Mutational analysis of a minibinder against a Dysgonomonas DUF4468 protein

The target was a DUF4468 domain-containing protein from Dysgonomonas, possibly a single domain of a longer chain. Its site comprised several strands and their adjoining loops, where hydrophobic side chains lay among charged ones. The starting design, a 63-residue binder with a leading loop and three helices, also reached the target's N-terminal segment.

Target sequence: MTRLKTITICFVFLFTLLSGNSFAQDLLQNNKFTYAPLFDNQVVLMKEISLNNADPNKSFQIVKEWGKERYASDPLISNIRYDNTNKEIIVKSKIELLLPENENKVREKVIMTYHLNTFILNGKCVFEVKGITYKLHNTKKSVKAEDTITQSALASGPQQELRINIQRSTFYFLNELADSLETALKSGI

Starting binder sequence: QNSFGEKNLTEEEKKEYEKLLKELEEKVKKGIKITREELDKVAAYASLYELRKLIEIYKKQNQ

Co-folded model of the target and the binder:
Amino acid sequence: MTRLKTITICFVFLFTLLSGNSFAQDLLQNNKFTYAPLFDNQVVLMKEISLNNADPNKSFQIVKEWGKERYASDPLISNIRYDNTNKEIIVKSKIELLLPENENKVREKVIMTYHLNTFILNGKCVFEVKGITYKLHNTKKSVKAEDTITQSALASGPQQELRINIQRSTFYFLNELADSLETALKSGI
Amino acid sequence: QNSFGEKNLTEEEKKEYEKLLKELEEKVKKGIKITREELDKVAAYASLYELRKLIEIYKKQNQ
């Protein structure tokens, strides 16, 4: 095998694991959601929660109870599925976000639909949110997070204040959600 | 704690990670399914971004 082919083969797998939007990779290193990064042109918000030496089976039981408490009671609002083999919960849910006051002293409301996955691995829980859409009050149109809360979406166009406020409420909610899961995992509830 | 970033691996850990990645790469190239145990082993060394990619590969193989 030539030197070039050897180098290429060794780096193809590593570049595949490291490739993606380099800009988005830098944003994922943040401790709190402050940006809406893109993975393969999709907004994906991810956190890693350290479990140290916790038993993965016990940690997964905590995640299931945390998810059941939040998502299992109203199928019109949420759907939750438990994958015991992969130690994963899979959630589709929606929430009414009350936005910060706008210029007119009005707090608008939007319905955010999102997909949450949590994935228990050796020593960690991966918290992943994707598939975010928004439905504004009194409209029939849903818009994607990719077109609403990304850096490029916030930089242009009419209703910039609205999109900034949607991003702020989105991150507030998701940071609180991730914090509640971390609290459950670390308290053993 | 929440961690999105690089792991500070020892030289021994870097070698083990590289070995595990090469083993997984060969399996993926051959269409052989990655096991949950293999995913858990490599997850100890992977950055958050690398872990997301490994999880995606694993889930695609198990659909």

All structures and changes in binding described here were computed, not measured. Each variant was built on the running best, initially the starting design, and compared with it.

The first variant carried F4→N in the binder's leading loop, where phenylalanine had rested against target L28 and M46. With this mutation, engagement with the target was predicted to be preserved, and the running best stood. Asparagine only grazed target L28, suggesting that the original packing had contributed little.

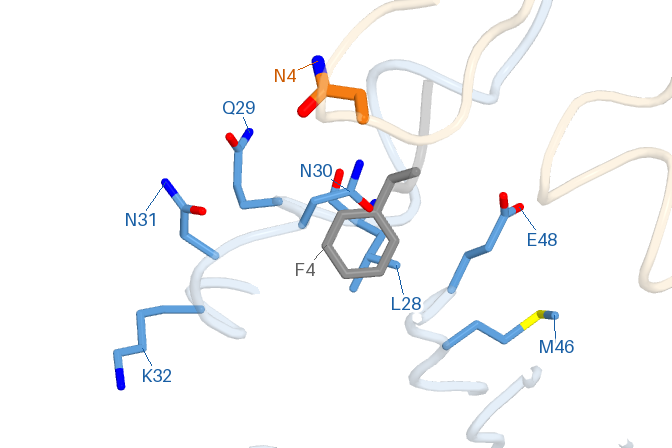
F4→N near target L28 and M46, with the old side chain in gray, the new one in orange and target residues in blue. Throughout, dashed lines are the polar contacts of just the one model drawn; the text follows the consensus of the predictions, so the two can differ.

Y49→M replaced a helix 3 tyrosine that lay against target L17, Q25 and F39. When introduced, it had no appreciable effect on predicted binding and was not kept. Methionine met target F23, D26 and F39, so one set of contacts may have substituted for the other.

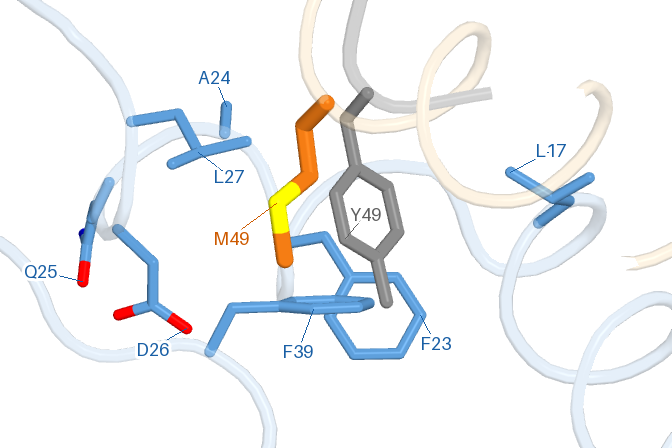
Y49→M with target L17, F23, Q25, D26 and F39.

G5→D and L39→R came together. The loop glycine had no steady target contact, while the helix 2 leucine touched target L121. The pair was expected to weaken the complex and was discarded. No reliable bound arrangement emerged. A charge placed against a hydrophobic partner could account for this, although the aspartate may also have contributed.

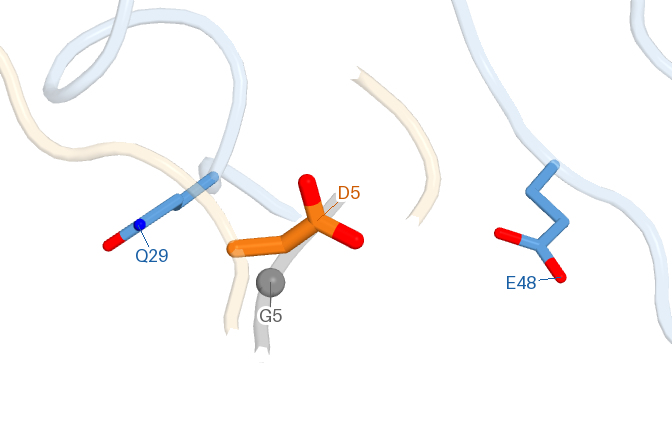
G5→D laid onto the earlier design's pose, near target Q29 and E48.

L51→D altered a helix 3 leucine seated on target L121 and V126. Its computed effect on binding was unfavorable, and leucine was retained. The variant could not be placed with confidence, plausibly because a carboxylate is costly to bury against two nonpolar side chains.

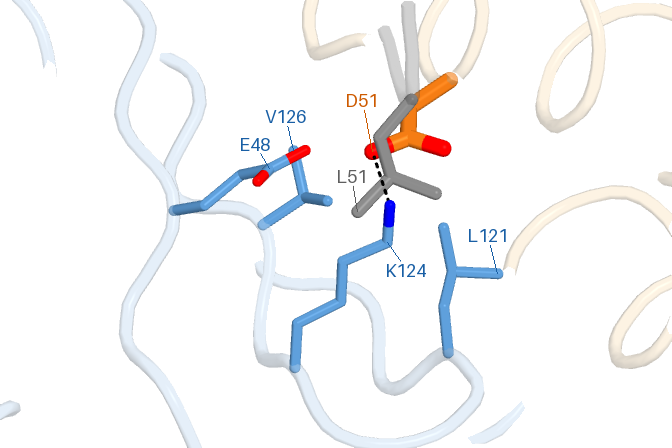
L51→D beside target E48, L121, K124 and V126.

F4→Y added a hydroxyl to the ring that contacted target L28 and M46. Placed in the running best, it shifted predicted binding favorably and was carried forward. Tyrosine lay against target P37, L45 and M46 and hydrogen-bonded to the M46 backbone, while binder L48 gained contact with target V126. The benefit probably came from combining aromatic packing with a hydrogen bond, which neither phenylalanine nor asparagine could do.

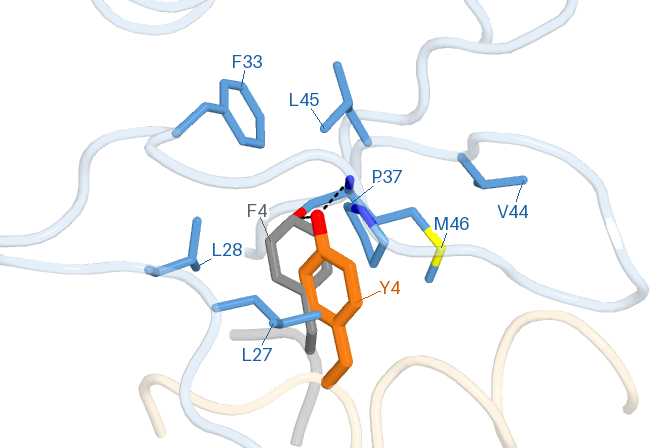
F4→Y near target P37, L45 and M46, with the old binder laid onto the new pose.

A43→S changed a helix 2 residue whose backbone hydrogen-bonded to target K124. Once the binder took on serine, its modelled engagement was enhanced, and this variant became the running best. The backbone bond persisted, and elsewhere binder E6 and E25 came to touch target A24 and F15, respectively. The unchanged local contact did not explain the gain.

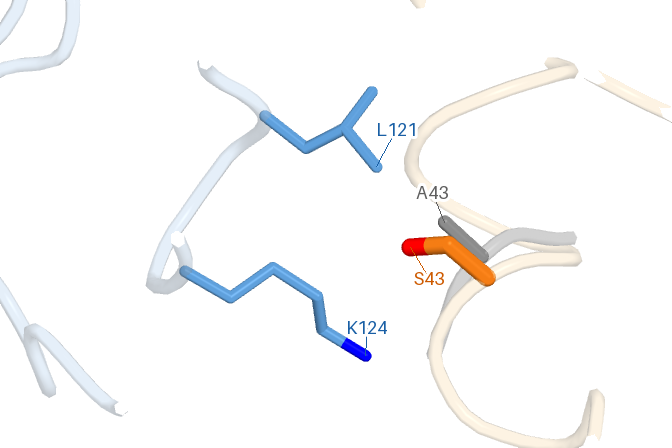
A43→S with target L121 and K124.

The next variant combined N2→I, E18→V, R36→V and L51→Y. In the loop, N2 had brushed target L27 and L28, and in helix 1, E18 had touched target L18. R36 in helix 2 had hydrogen-bonded to the target backbone at N86 and I120, near K87, while L51 had rested on target L121. Together the mutations greatly impaired predicted binding, and none was kept. No dependable pose was found. Loss of the arginine's hydrogen bonds or crowding by tyrosine could have been responsible, but neither was isolated here.

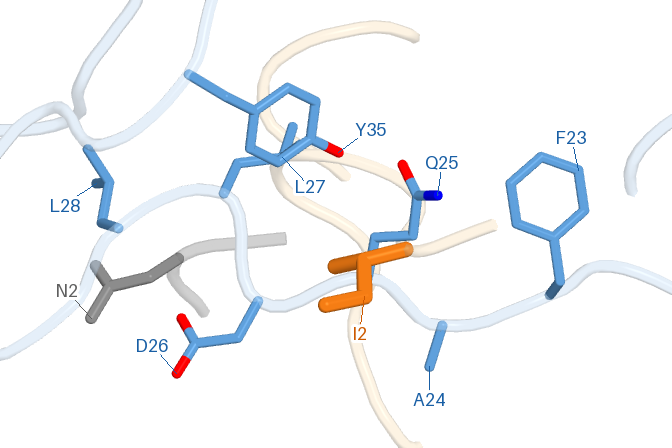
N2→I laid onto the earlier design's pose, near target L27, L28 and Y35.

S3→P and E25→Q replaced a loop serine hydrogen-bonded to the backbone of target Q25 and a helix 1 glutamate lying against target F11 and F15. The pair was expected to strengthen the complex, and both were carried forward. Neither new residue held a steady contact. The binder shifted, its Y17 leaving target L18 and its L21 and K22 leaving target F15. These contacts with the target's N-terminal segment thus appeared dispensable, though their loss did not explain the improvement.

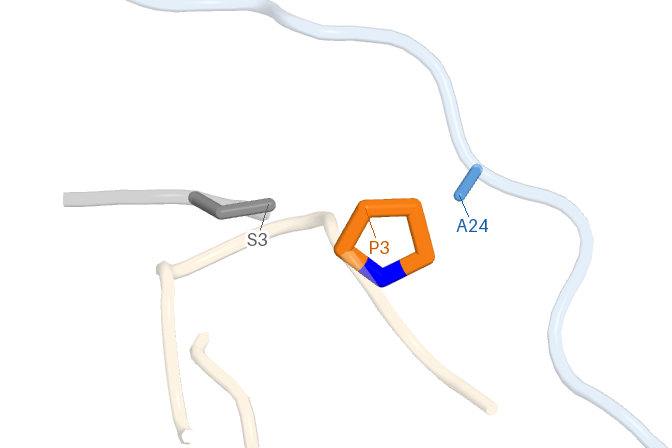
S3→P near target A24, with the old binder laid onto the new pose.

L54→Y enlarged a helix 3 residue that had no consistent target partner. Its predicted effect on binding was essentially null, so leucine stayed. Tyrosine likewise found no partner, which probably explained the tolerance, although neighboring binder I55 gained contact with target V126.

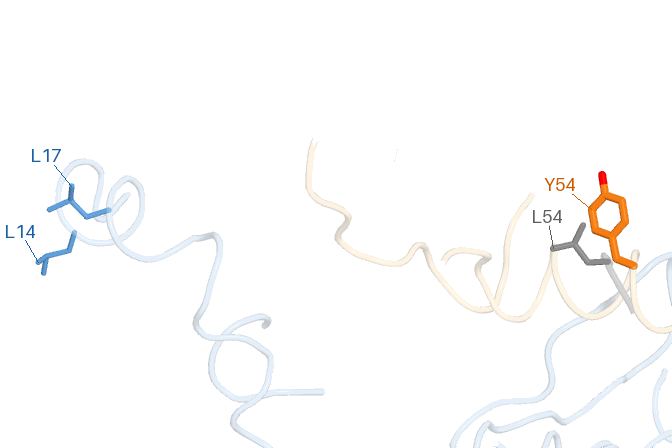
L54→Y with target L14 and L17.

Y4→K was paired with A44→L. By this stage the loop tyrosine only skimmed target F39 and M46, and the helix 2 alanine lightly touched target K124. In the running best, the pair shifted computed binding unfavorably and was dropped. Lysine made no lasting contact, and leucine still only brushed K124. Losing the tyrosine may have mattered, but its contacts were slight and its effect was not separated from that of the leucine.

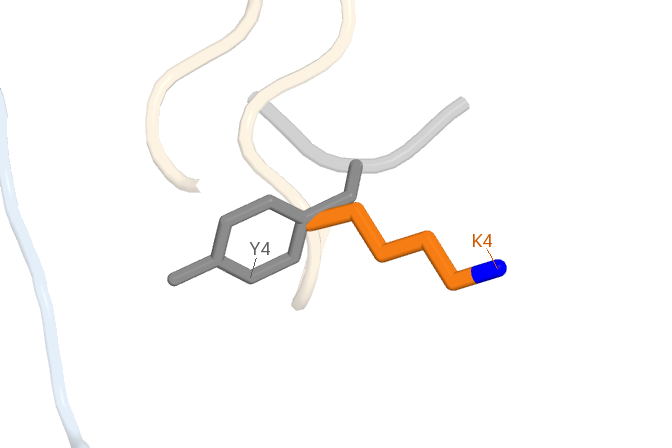
Y4→K, with the old binder laid onto the new pose and no target residue near enough to draw.

R36→L replaced the arginine that bonded to the target backbone at N86 and I120, leaned on F119 and lay near the like charge of K87. With leucine there, engagement was predicted to be severely impaired, and arginine was retained. Contact with target F119 survived, but the hydrogen bonds vanished and the binder moved. Those bonds probably anchored helix 2 and outweighed any repulsion, a reading consistent with the earlier variant containing R36→V.

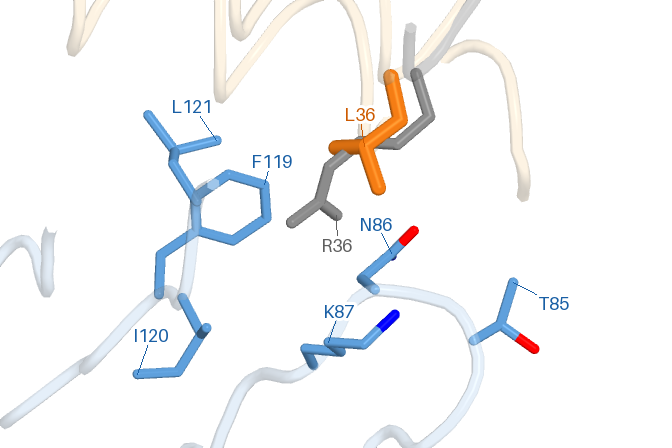
R36→L among target N86, K87, F119 and I120.

Another variant joined L24→I in helix 1 with K41→E, V42→I and A44→K in helix 2. Of the old residues, only A44 reached the target, glancing off K124. When introduced, the set improved modelled binding, and all four mutations entered the running best. The pose changed, yet binder K44 merely grazed target K124 and the others still lacked steady contacts. Direct contacts did not explain the result, which might have reflected altered packing or charge within the binder.

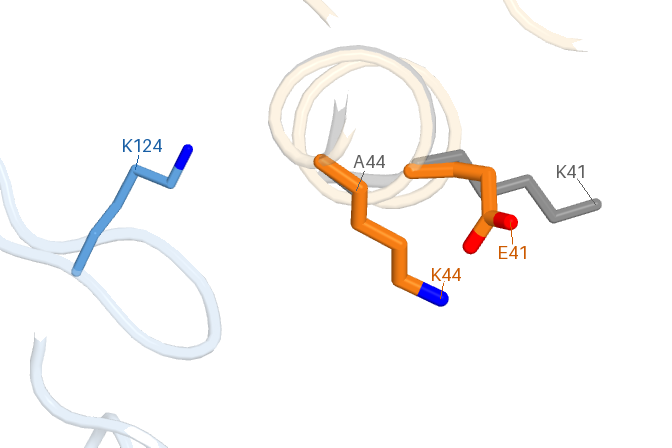
A44→K and K41→E with target K124, the old binder laid onto the new pose.

K19→R, L21→K and Q25→E in helix 1 accompanied D40→E in helix 2. Only D40 had engaged the target, resting against N122 and hydrogen-bonding to its backbone. The combination was expected to weaken the complex and was set aside. Glutamate kept those interactions and also reached target L121, while the other three stayed out of steady contact. The interface offered no clear cause, though replacing a leucine with lysine might have disturbed the helical bundle.

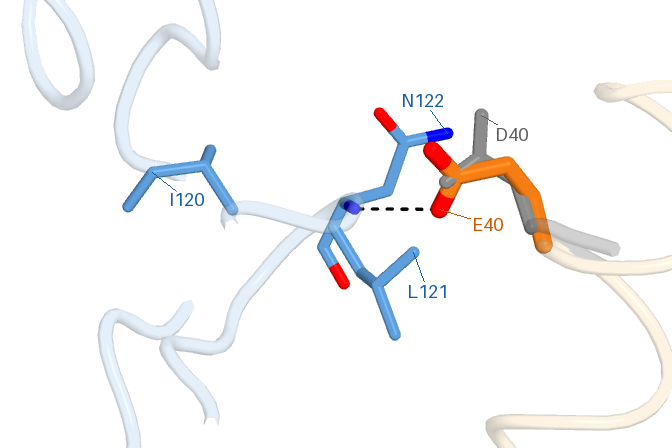
D40→E beside target I120, L121 and N122.

K7→E, L21→G, R52→Y and K53→R were made together. Loop residue K7 had sat near the like charge of target K124, and L21 had no steady partner. In helix 3, R52 had stretched over target F39, V44 and M46 and formed a salt bridge with E128, near K130, while K53 had touched target F39. The computed effect on binding was strongly unfavorable, and the running best stood. Tyrosine kept the hydrophobic contacts without the salt bridge, R53 only brushed target F39, and E7 and G21 held no steady contact. As the pose moved, binder P3 lost its contacts with target Y35 and P37, and binder L48 left target V126. Binder I55 gained packing with target V126, E56 a salt bridge with target K130, and Y58 a hydrogen bond with target N86, evidently without compensating. The missing E128 salt bridge was a plausible cause, as was a helix destabilized by glycine.

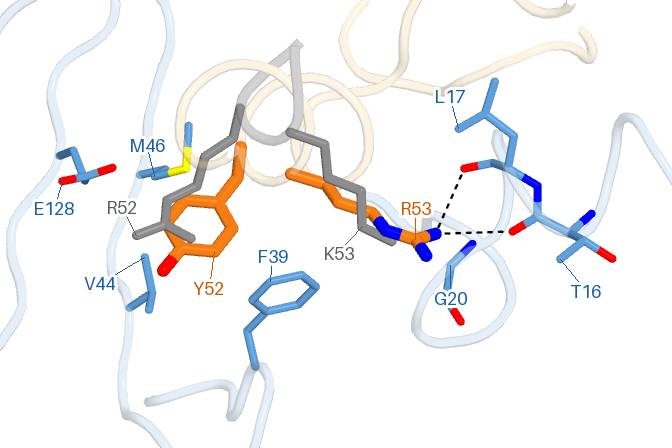
R52→Y and K53→R with target F39, V44, M46 and E128.

L51→I exchanged the leucine resting on target L121 for its beta-branched isomer. Placed in the running best, it shifted predicted binding unfavorably and was not adopted. Isoleucine made only glancing contact with target E48, L121, K124 and V126, and the binder moved, taking its E56 away from the like charge of target E128. Alongside the aspartate and tyrosine variants, this suggested that the position required leucine's shape as well as its hydrophobicity.

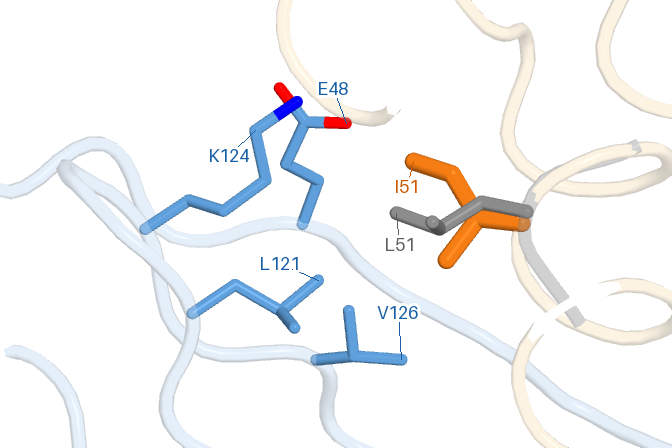
L51→I beside target E48, L121, K124 and V126.

The best design overall carried S3→P, F4→Y, L24→I, E25→Q, K41→E, V42→I, A43→S and A44→K. It was predicted to bind far better than the starting design, and its interface was modelled with confidence.

Final binder sequence: QNPYGEKNLTEEEKKEYEKLLKEIQEKVKKGIKITREELDEISKYASLYELRKLIEIYKKQNQ

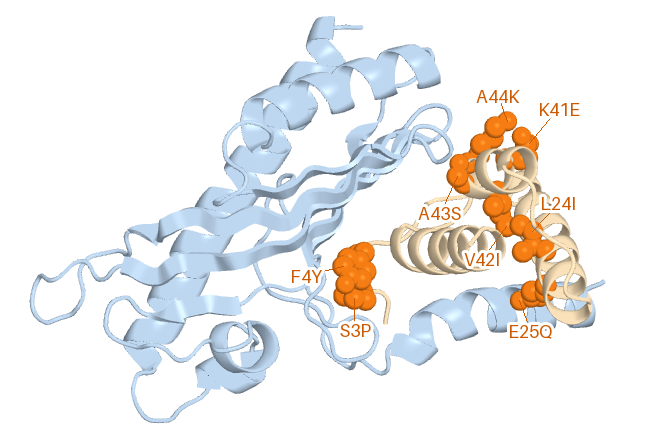
The whole final complex, with the target in pale blue, the binder in pale orange and side chains that differ from the start as orange spheres.

Taken together, the predictions favored a binder that covered the target's hydrophobic strands with aliphatic side chains: binder L39 on target F119 and L121, L48 on target M46 and V126, L51 on target L121, and I55 on target F119. Polar anchors surrounded this patch. Binder R36 bonded to the target backbone at N86 and I120, D40 to that of target N122, and the backbone of S43 to target K124, while binder R52 and K59 formed salt bridges with target E128 and E88, respectively. In the leading loop, P3 and Y4 lay against target P37, with the tyrosine now bonded to the backbone of target V44.

Single mutations gave the clearest predicted preferences, namely tyrosine at binder position 4, arginine at 36, serine at 43 and leucine at 51, whereas positions 49 and 54 tolerated the replacements tried. Support for leucine at 39 and arginine at 52 rested on their contacts and on combined mutations. The predictions argued against placing charge on the patch around target L121, changing the shape of binder L51, or trading the hydrogen bonds of binder R36 for hydrophobic contact alone.